# Substitutions in a nanobody against a HEAT repeat protein

The target is a HEAT repeat domain-containing protein from Cyanophyceae.

Target sequence: MLSKTIEKYLKLFKDSSTPTESSRLLKEMKKELEISPPSVSEVIQELEKYASNPDYPVASLVMMAAWSNLSKDYTPILCQILNDESNNGLHESVIELLDGLRDERAIPALSKALTYRWSYDEWLNVPRKSLLALAEIGTPEAKKIIESAAQSPEELISEDANLILENW

Starting nanobody, numbered sequentially along the chain: QVQLVESGGGLVQAEGSLRLSCLVSGDTSSNASMGWYRQAPGKQREFVARILGNKYIKYADSVRGRFTISKDNSKKTLYLQMGSLQPEDTAVYYCRLDQYGAYWGQGTQVTVSS

Backbone model:
Amino acid sequence: MLSKTIEKYLKLFKDSSTPTESSRLLKEMKKELEISPPSVSEVIQELEKYASNPDYPVASLVMMAAWSNLSKDYTPILCQILNDESNNGLHESVIELLDGLRDERAIPALSKALTYRWSYDEWLNVPRKSLLALAEIGTPEAKKIIESAAQSPEELISEDANLILENW
Amino acid sequence: QVQLVESGGGLVQAEGSLRLSCLVSGDTSSNASMGWYRQAPGKQREFVARILGNKYIKYADSVRGRFTISKDNSKKTLYLQMGSLQPEDTAVYYCRLDQYGAYWGQGTQVTVSS
């Protein structure tokens, strides 16, 4: 059922020609997912497809479906995707989900993501969002990792880490 | 695609107040970091305020205590409440969102008369 919803909206988004139409389609898809939320197992099934063969337009729709029924059961597959450097185009969205789940099992993968420097990521959104996700988990282990990031020579990272620590 | 549209600028007398809004459209995360920047004529764009995710707020020293940034995820809108405005606050104010790169709005003019 989730796979059919994704197929439907992928086609609609591909045919979309304006930001206004895209916004309307997002609202419609969110409403459909609210009325008929996917099961946790359906979401995991779709996430597993992208762990092995990323299709970025489809991945964004799968992430939307995951948001409609959040579960910490997603953490293992999300960490698998985040640890896979060949799937780096998915990393920012995966980190955002891990931020929402606040599952401490993600700490090792988030710590590794602080070291990522993908060529498309000029503003370091991947490592900087990993800091935010660690902050939401909020354990002493996460704090130690953020403290190390505060020493980074990269101002974008160290400035964000220090701001988080100031408000710990 | 993501779009940011600022509004709420205008002409105001010194010591006055304005509230800027930045409406976000497109597929964005509710925990995307957002901020305000400004650029006066002949000057470099400068940082004003930002919110990391939904709760870590930083202000430029020149606006601390006078400006307040806030975010309403249900309305997909970032706000900048500007109080005690002075002529040196005159600038074009830009909204920024950090998600797969950086997105900027078109800017809204704020003019503070003496």
């Amino acid at each position: 059922m989730l796979s059919k919803t994704i197929e439907k909206y992928l086609k609609l988004f591909k045919d979309s020609s304006t930001p206004t139409e895209s916004s309307r389609l997002l609202k419609e898809m969110k409403k459909e997912l609210e009325i008929s939320p996917p099961s946790v197992s359906e979401v995991i099934q779709e996430l597993e497809k992208y762990a092995s063969n990323p299709d970025y337009p489809v991945a964004s729709l799968v992430m939307m479906a995951a948001w409609s029924n959040l579960s910490k059961d997603y953490t293992p597959i999300l960490c698998q995707i985040l640890n896979d450097e060949s799937n780096n185009g998915l990393h920012e969205s995966v980190i955002e989900l891990l931020d929402g789940l606040r599952d401490e099992r993600a700490i090792p993968a988030l710590s590794k993501a602080l070291t990522y420097r993908w060529s498309y990521d000029e503003w370091l959104n991947v490592p900087r969002k990993s800091l935010l996700a660690l902050a939401e988990i909020g354990t002493p282990e996460a704090k130690k990792i953020i403290e190390s990031a505060a020493q980074s020579p990269e101002e974008l990272i160290s400035e964000d880490a220090n701001l988080i620590l100031e408000n710990w | 695609q993501v779009q940011l549209v600022e509004s709420g600028g205008g002409l105001v007398q010194a010591e006055g107040s304005l509230r800027l809004s930045c409406l976000v459209s497109g597929d964005t995360s509710s925990n995307a970091s957002m901020g305000w920047y400004r650029q006066a004529p002949g000057k470099q764009r400068e940082f004003v305020a930002r919110i990391l995710g939904n709760k870590y707020i930083k202000y430029a020293d020149s606006v601390r205590g006078r400006f307040t940034i806030s975010k309403d995820n249900s309305k997909k809108t970032l706000y900048l409440q500007m109080g005690s405005l002075q002529p040196e606050d005159t600038a074009v104010y830009y909204c920024r969102l950090d998600q797969y790169g950086a997105y900027w709005g078109q800017g809204t003019q704020v003019t503070v008369s003496s």

Every structure and every change in binding described here is a prediction, and none has been measured.

1. Problem: How does the starting nanobody respond to S30→D and S33→M in CDR1? Solution: The variant far outperforms it in silico. Binder S33 only grazes target L132, whereas methionine lies against target N125, R128, K129 and L132. Position 30 makes no lasting contact before or after. The longer nonpolar side chain plausibly drives the gain, though neither substitution is tested alone. Both carry forward as the running best.

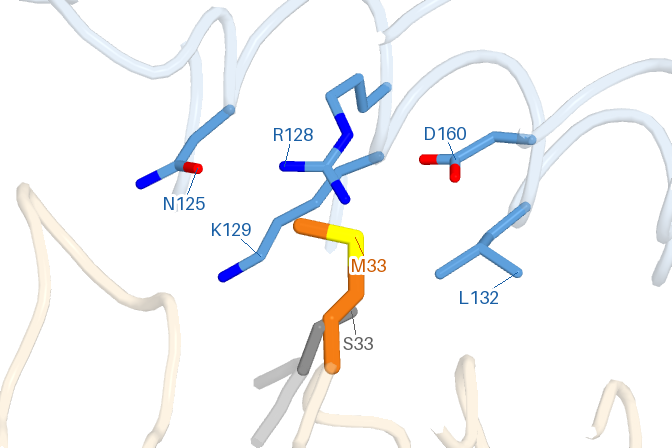
S33→M near target N125, R128, K129 and L132, with the old side chain gray, the new one orange and target residues blue. The close-ups each come from a single predicted structure, whose polar contacts are dashed; some don't hold up in repeat predictions, and the text doesn't count them.

2. Problem: What follows from I57→R in CDR2 with D98→N in CDR3? Solution: The pair badly underperforms the running best in silico. Binder I57 only brushes target L163, but D98 forms a salt bridge with target R128 and a backbone hydrogen bond with K129. Losing that charge may matter here, although the variant cannot be placed reliably on the target.

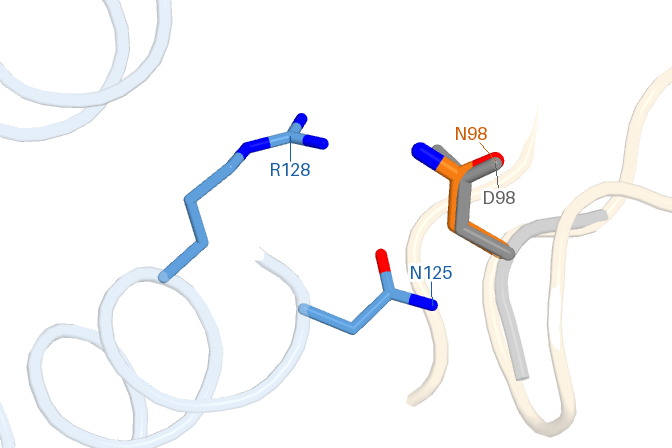
D98→N overlaid on the earlier design's pose, beside target N125 and R128.

3. Problem: Suppose the binder takes D27→Y in CDR1 and G53→R in CDR2. What happens? Solution: It underperforms in silico by a wide margin. Binder D27 has only a glancing contact with target M64, as G53 does with target L132. Both replacements add bulk, but without a dependable model of the complex, neither can be singled out.

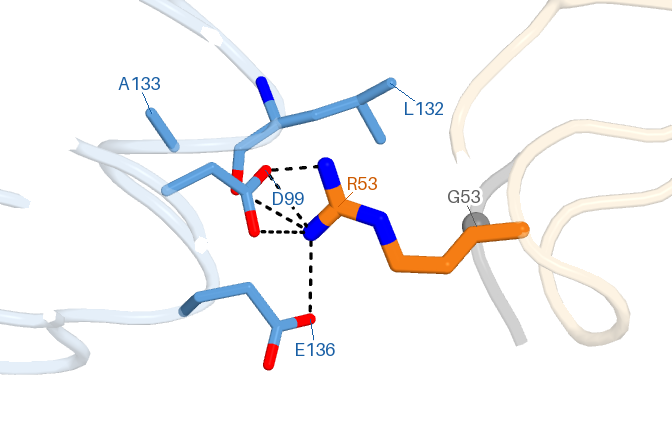
G53→R with target D99, L132, A133 and E136.

4. Problem: What does D98→N do on its own? Solution: It greatly underperforms in silico. Asparagine keeps roughly the shape of aspartate but lacks the charge that pairs with target R128, and no convincing binding mode emerges. With the surrounding loops as they stand, the binder appears to rely on that salt bridge.

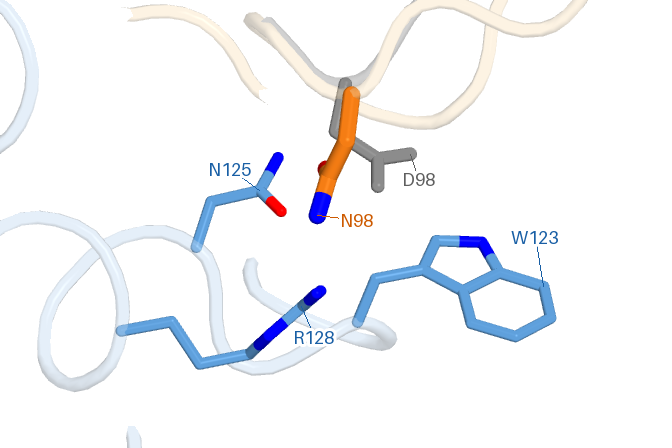
D98→N superimposed on the earlier pose, with target W123, N125 and R128.

5. Problem: How do R96→E and D98→L fare together in CDR3? Solution: In silico, they underperform severely. In the running best, binder R96 rests against target W123 and D98 pairs with target R128. Leucine cannot form that salt bridge, and an acid at position 96 apparently does not compensate. The new contacts are uncertain.

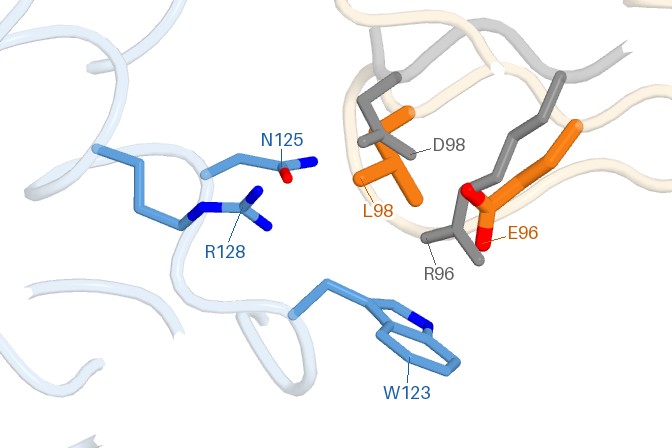
R96→E and D98→L near target W123, N125 and R128.

6. Problem: What comes of N31→K in CDR1 plus L52→Y in CDR2? Solution: The design strongly underperforms in silico. Binder N31 hydrogen-bonds to target D99, while L52 nestles among target L132, D160 and L163. Tyrosine may crowd that spot, or lysine may suit the neighboring charges poorly, but there is no trustworthy structure to decide.

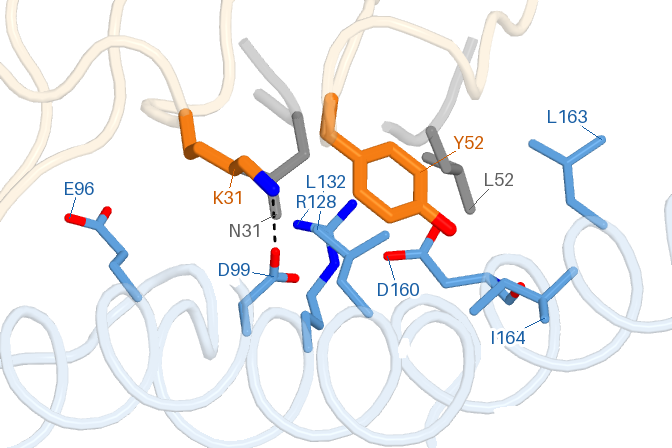
N31→K and L52→Y with target E96, D99, L132, D160 and L163.

7. Problem: What is the effect of two leucines in CDR2, G53→L and I57→L? Solution: They underperform heavily in silico. Binder L53 now presses on target L132 and E136, and position 57 still just skims target L163. Contacts appear elsewhere too, but binder N31, L52 and Y56 lose target D99, L163 and A135, respectively. The added packing seems to displace existing interactions.

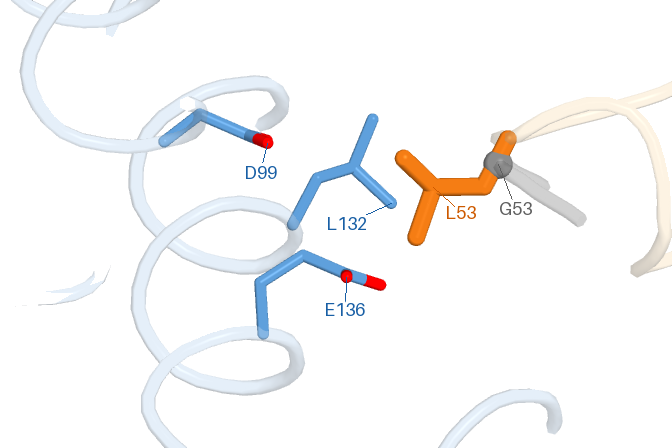
G53→L beside target D99, L132 and E136.

8. Problem: Where do K55→R in CDR2 and Y100→P in CDR3 leave the design? Solution: It underperforms the running best by far in silico. Binder K55 hardly reaches target E136, whereas Y100 lies against target E92 and hydrogen-bonds to E92 and S93. Proline lacks the aromatic ring, hydroxyl and backbone NH, making it the likelier cause, though the variant's placement is unresolved.

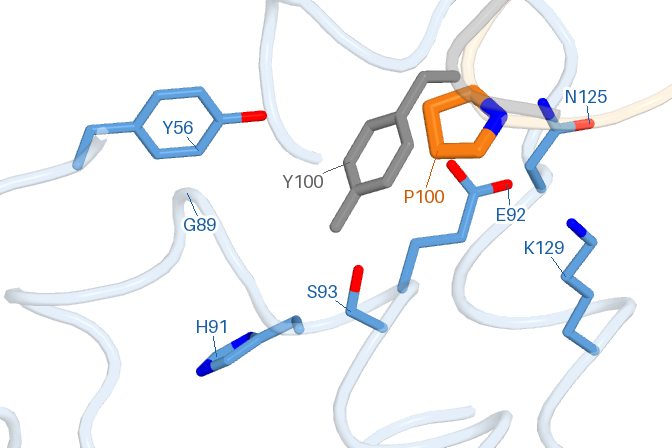
Y100→P laid onto the earlier pose, near target G89, H91, E92 and S93.

9. Problem: What about S29→D in CDR1 with K55→T in CDR2? Solution: This combination greatly underperforms in silico. Binder S29 and K55 sit at the edge of contact with target E96 and E136, respectively. Adding a negative charge near one glutamate and removing a positive charge near the other could both be unfavorable, but no reliable complex confirms this.

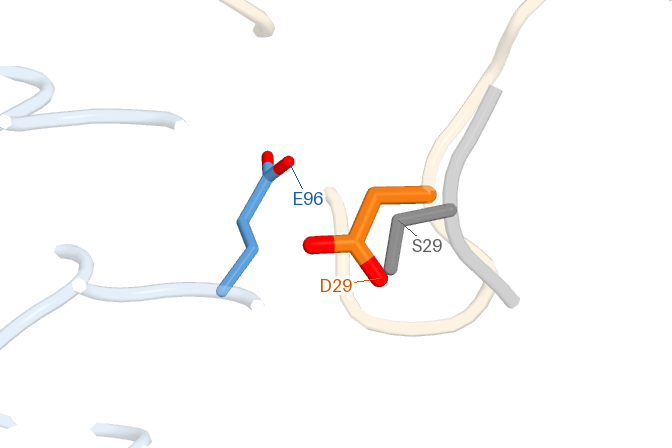
S29→D placed on the earlier pose, next to target E96.

10. Problem: How does the binder respond to M33→E in CDR1 and Q99→Y in CDR3? Solution: It underperforms sharply in silico. Binder M33 lies across target N125, R128, K129 and L132, while Q99 lightly touches target E92, E96, N125 and K129. Burying a charge in place of methionine may be costly despite the basic neighbors, or tyrosine may be too large. The new geometry is too uncertain to tell.

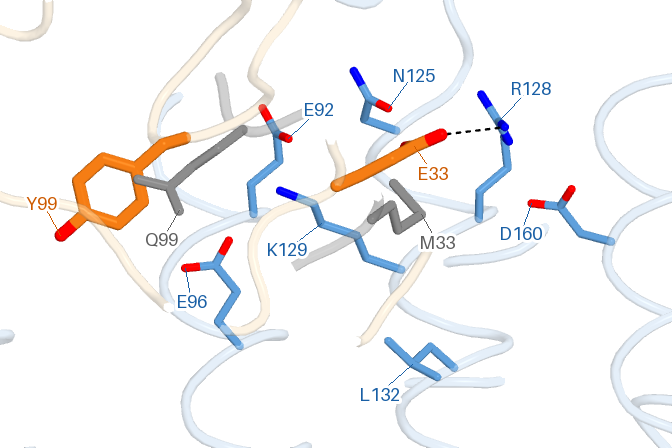
M33→E and Q99→Y among target E92, E96, N125, R128, K129 and L132.

11. Problem: What does the single CDR1 substitution T28→I do? Solution: It outperforms the running best in silico and takes its place. Neither residue contacts the target consistently, so the effect is presumably indirect, perhaps through loop shape. Binder S29 and Y100 gain hydrogen bonds to target E96, and binder N31 settles against target K129. Meanwhile, hydrogen bonds to target D99, K129 and the S93 backbone are lost.

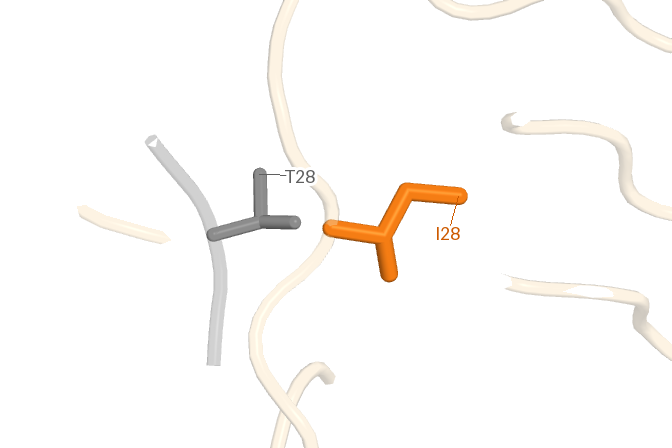
T28→I, with no target residue close enough to be drawn.

12. Problem: How does G53→W in CDR2 fare by itself? Solution: In silico it underperforms by a large margin. The glycine scarcely meets target L132, and the tryptophan variant has no well-defined placement. Since variants with arginine or leucine here also lose ground, the position may have little room or need glycine's backbone freedom.

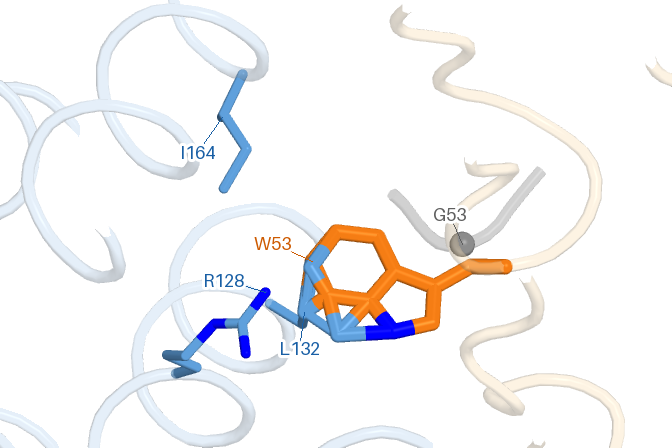
G53→W near target R128, L132 and I164.

13. Problem: With binder I28 in place, what do I57→R and D98→N do? Solution: They strongly underperform in silico. Position 98 exchanges its salt bridge with target R128 for a hydrogen bond to target N125. Binder R57 only brushes target L163, as isoleucine does, and binder K58 loses its packing there. Either change could contribute.

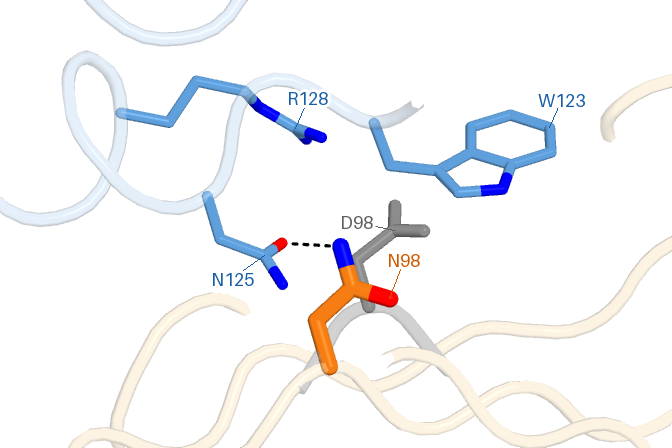
D98→N with target W123, N125 and R128.

14. Problem: What results from N31→P in CDR1 and Y56→H in CDR2? Solution: The variant underperforms badly in silico. Binder Y56 spans target L132, L163, I164 and N167, but the smaller, more polar histidine keeps only I164. Proline gives up position 31's packing on target E96 and K129, and binder S29 and M33 lose contacts too. New contacts from binder R50 and I57 seem insufficient to offset losses in both loops.

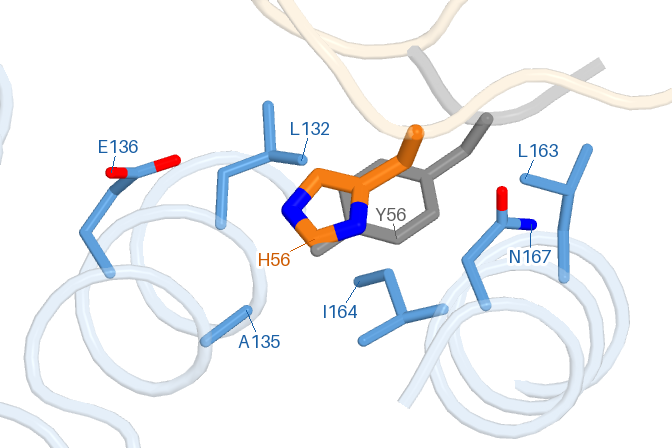
Y56→H beside target L132, A135, L163, I164 and N167.

15. Problem: And if Y56→H is paired with its CDR2 neighbor K58→V? Solution: This design also underperforms severely in silico. Binder Y56 and K58 both lean on target L163, with the tyrosine covering L132 and I164 as well. Shorter side chains probably cover this hydrophobic patch less well, although no credible pose is available and histidine is never tested alone.

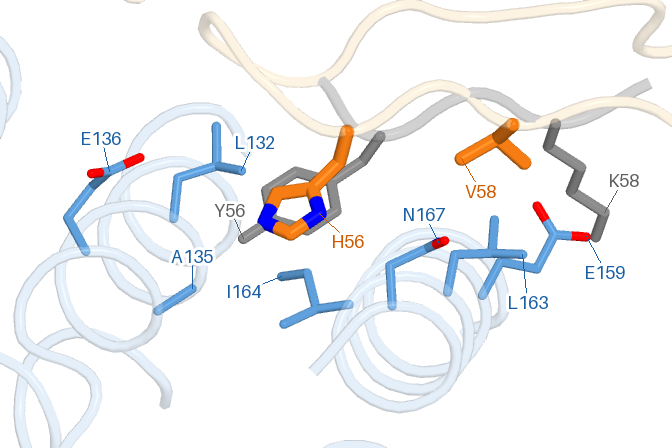
Y56→H and K58→V with target L132, E159, L163, I164 and N167.

16. Problem: What happens when N31→L in CDR1 accompanies D98→N in CDR3? Solution: The pair outperforms in silico and becomes the running best. Binder N98 loses the salt bridge to target R128, but packs against and hydrogen-bonds to target N125 and adds a backbone hydrogen bond with K129. Position 31 releases target E96 and K129, and binder D30 now forms a salt bridge with K129, despite lying against the like-charged E96. Binder M33 and L52 shed some packing. A rearranged CDR1 may compensate for the neutral position 98, which would explain why D98→N fares differently with this partner.

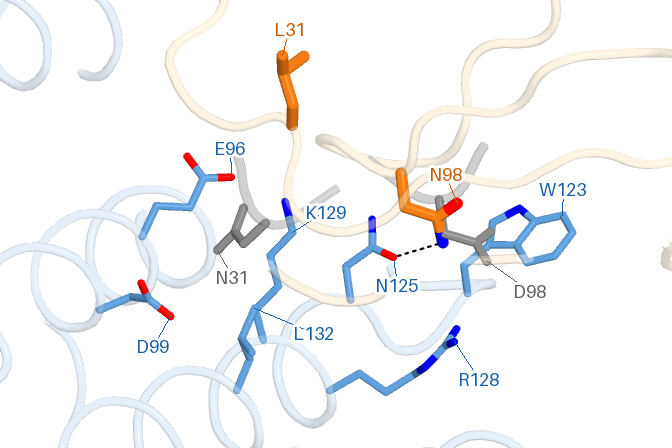
N31→L and D98→N near target E96, D99, N125, R128 and K129.

17. Problem: How do D27→W in CDR1 and L52→K in CDR2 affect the design? Solution: It underperforms heavily in silico. Binder D27 rests on target L26, and L52 fits among target L132, D160 and I164. Lysine could in principle pair with D160, but would bring charge into a partly hydrophobic site. With the pose undetermined, tryptophan's bulk remains a possible cause too.

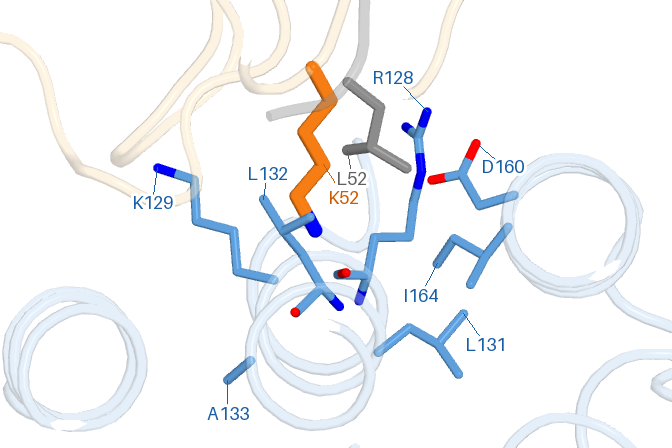
L52→K overlaid on the earlier pose, among target R128, L132, D160 and I164.

18. Problem: What does Q99→T in CDR3 do? Solution: It roughly matches the running best in silico and is not carried forward. Both polar side chains only skim target E92, E96, N125 and K129, which suggests that neither contributes much.

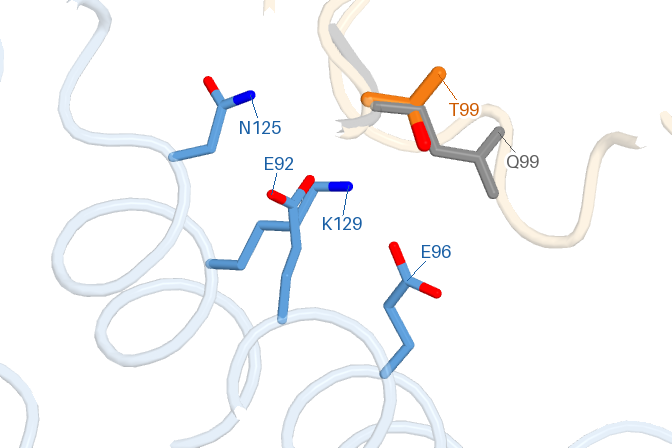
Q99→T with target E92, E96, N125 and K129.

The overall best design comes from trial 16 and carries T28→I, S30→D, N31→L, S33→M and D98→N. It far outperforms the start in silico, and its interface is predicted with confidence.

Final sequence: QVQLVESGGGLVQAEGSLRLSCLVSGDISDLAMMGWYRQAPGKQREFVARILGNKYIKYADSVRGRFTISKDNSKKTLYLQMGSLQPEDTAVYYCRLNQYGAYWGQGTQVTVSS

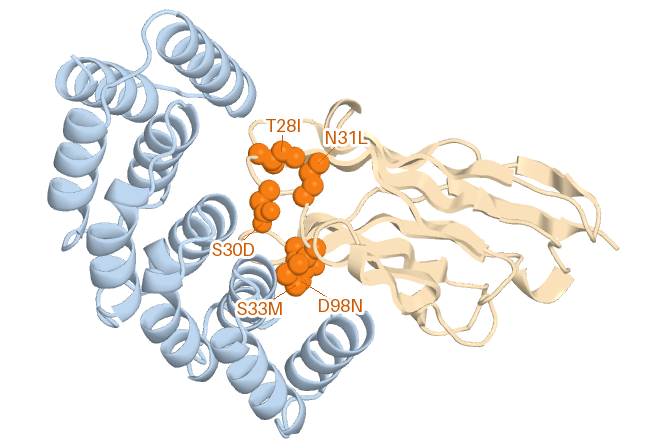
The whole final complex, with the target pale blue, the binder pale orange and side chains that differ from the start as orange spheres.

What, then, does this target want from a binder? The predictions favor nonpolar or aromatic cover for the helical surface around target L132, L163 and I164, supplied by binder L52, Y56 and the long side chain of K58. Nearby, they favor methionine at binder position 33, lying along target R128 and K129. In CDR3, Y100 offers a ring and hydrogen bonds to the region of target G89, E92 and S93. Most of these preferences are inferred from paired substitutions.

The predictions also favor an acidic partner for the target's basic pair, either binder D98 with target R128 or binder D30 with target K129. Asparagine at binder position 98 is favored only alongside L31, so these positions are best judged together. Binder I28 helps without steady contact, and position 99 accepts glutamine or threonine.

The models argue against a large side chain at binder position 53. Less certainly, because each comes with another substitution, they disfavor aspartate at 29, glutamate at 33, tyrosine or lysine at 52, histidine at 56 and proline at 100.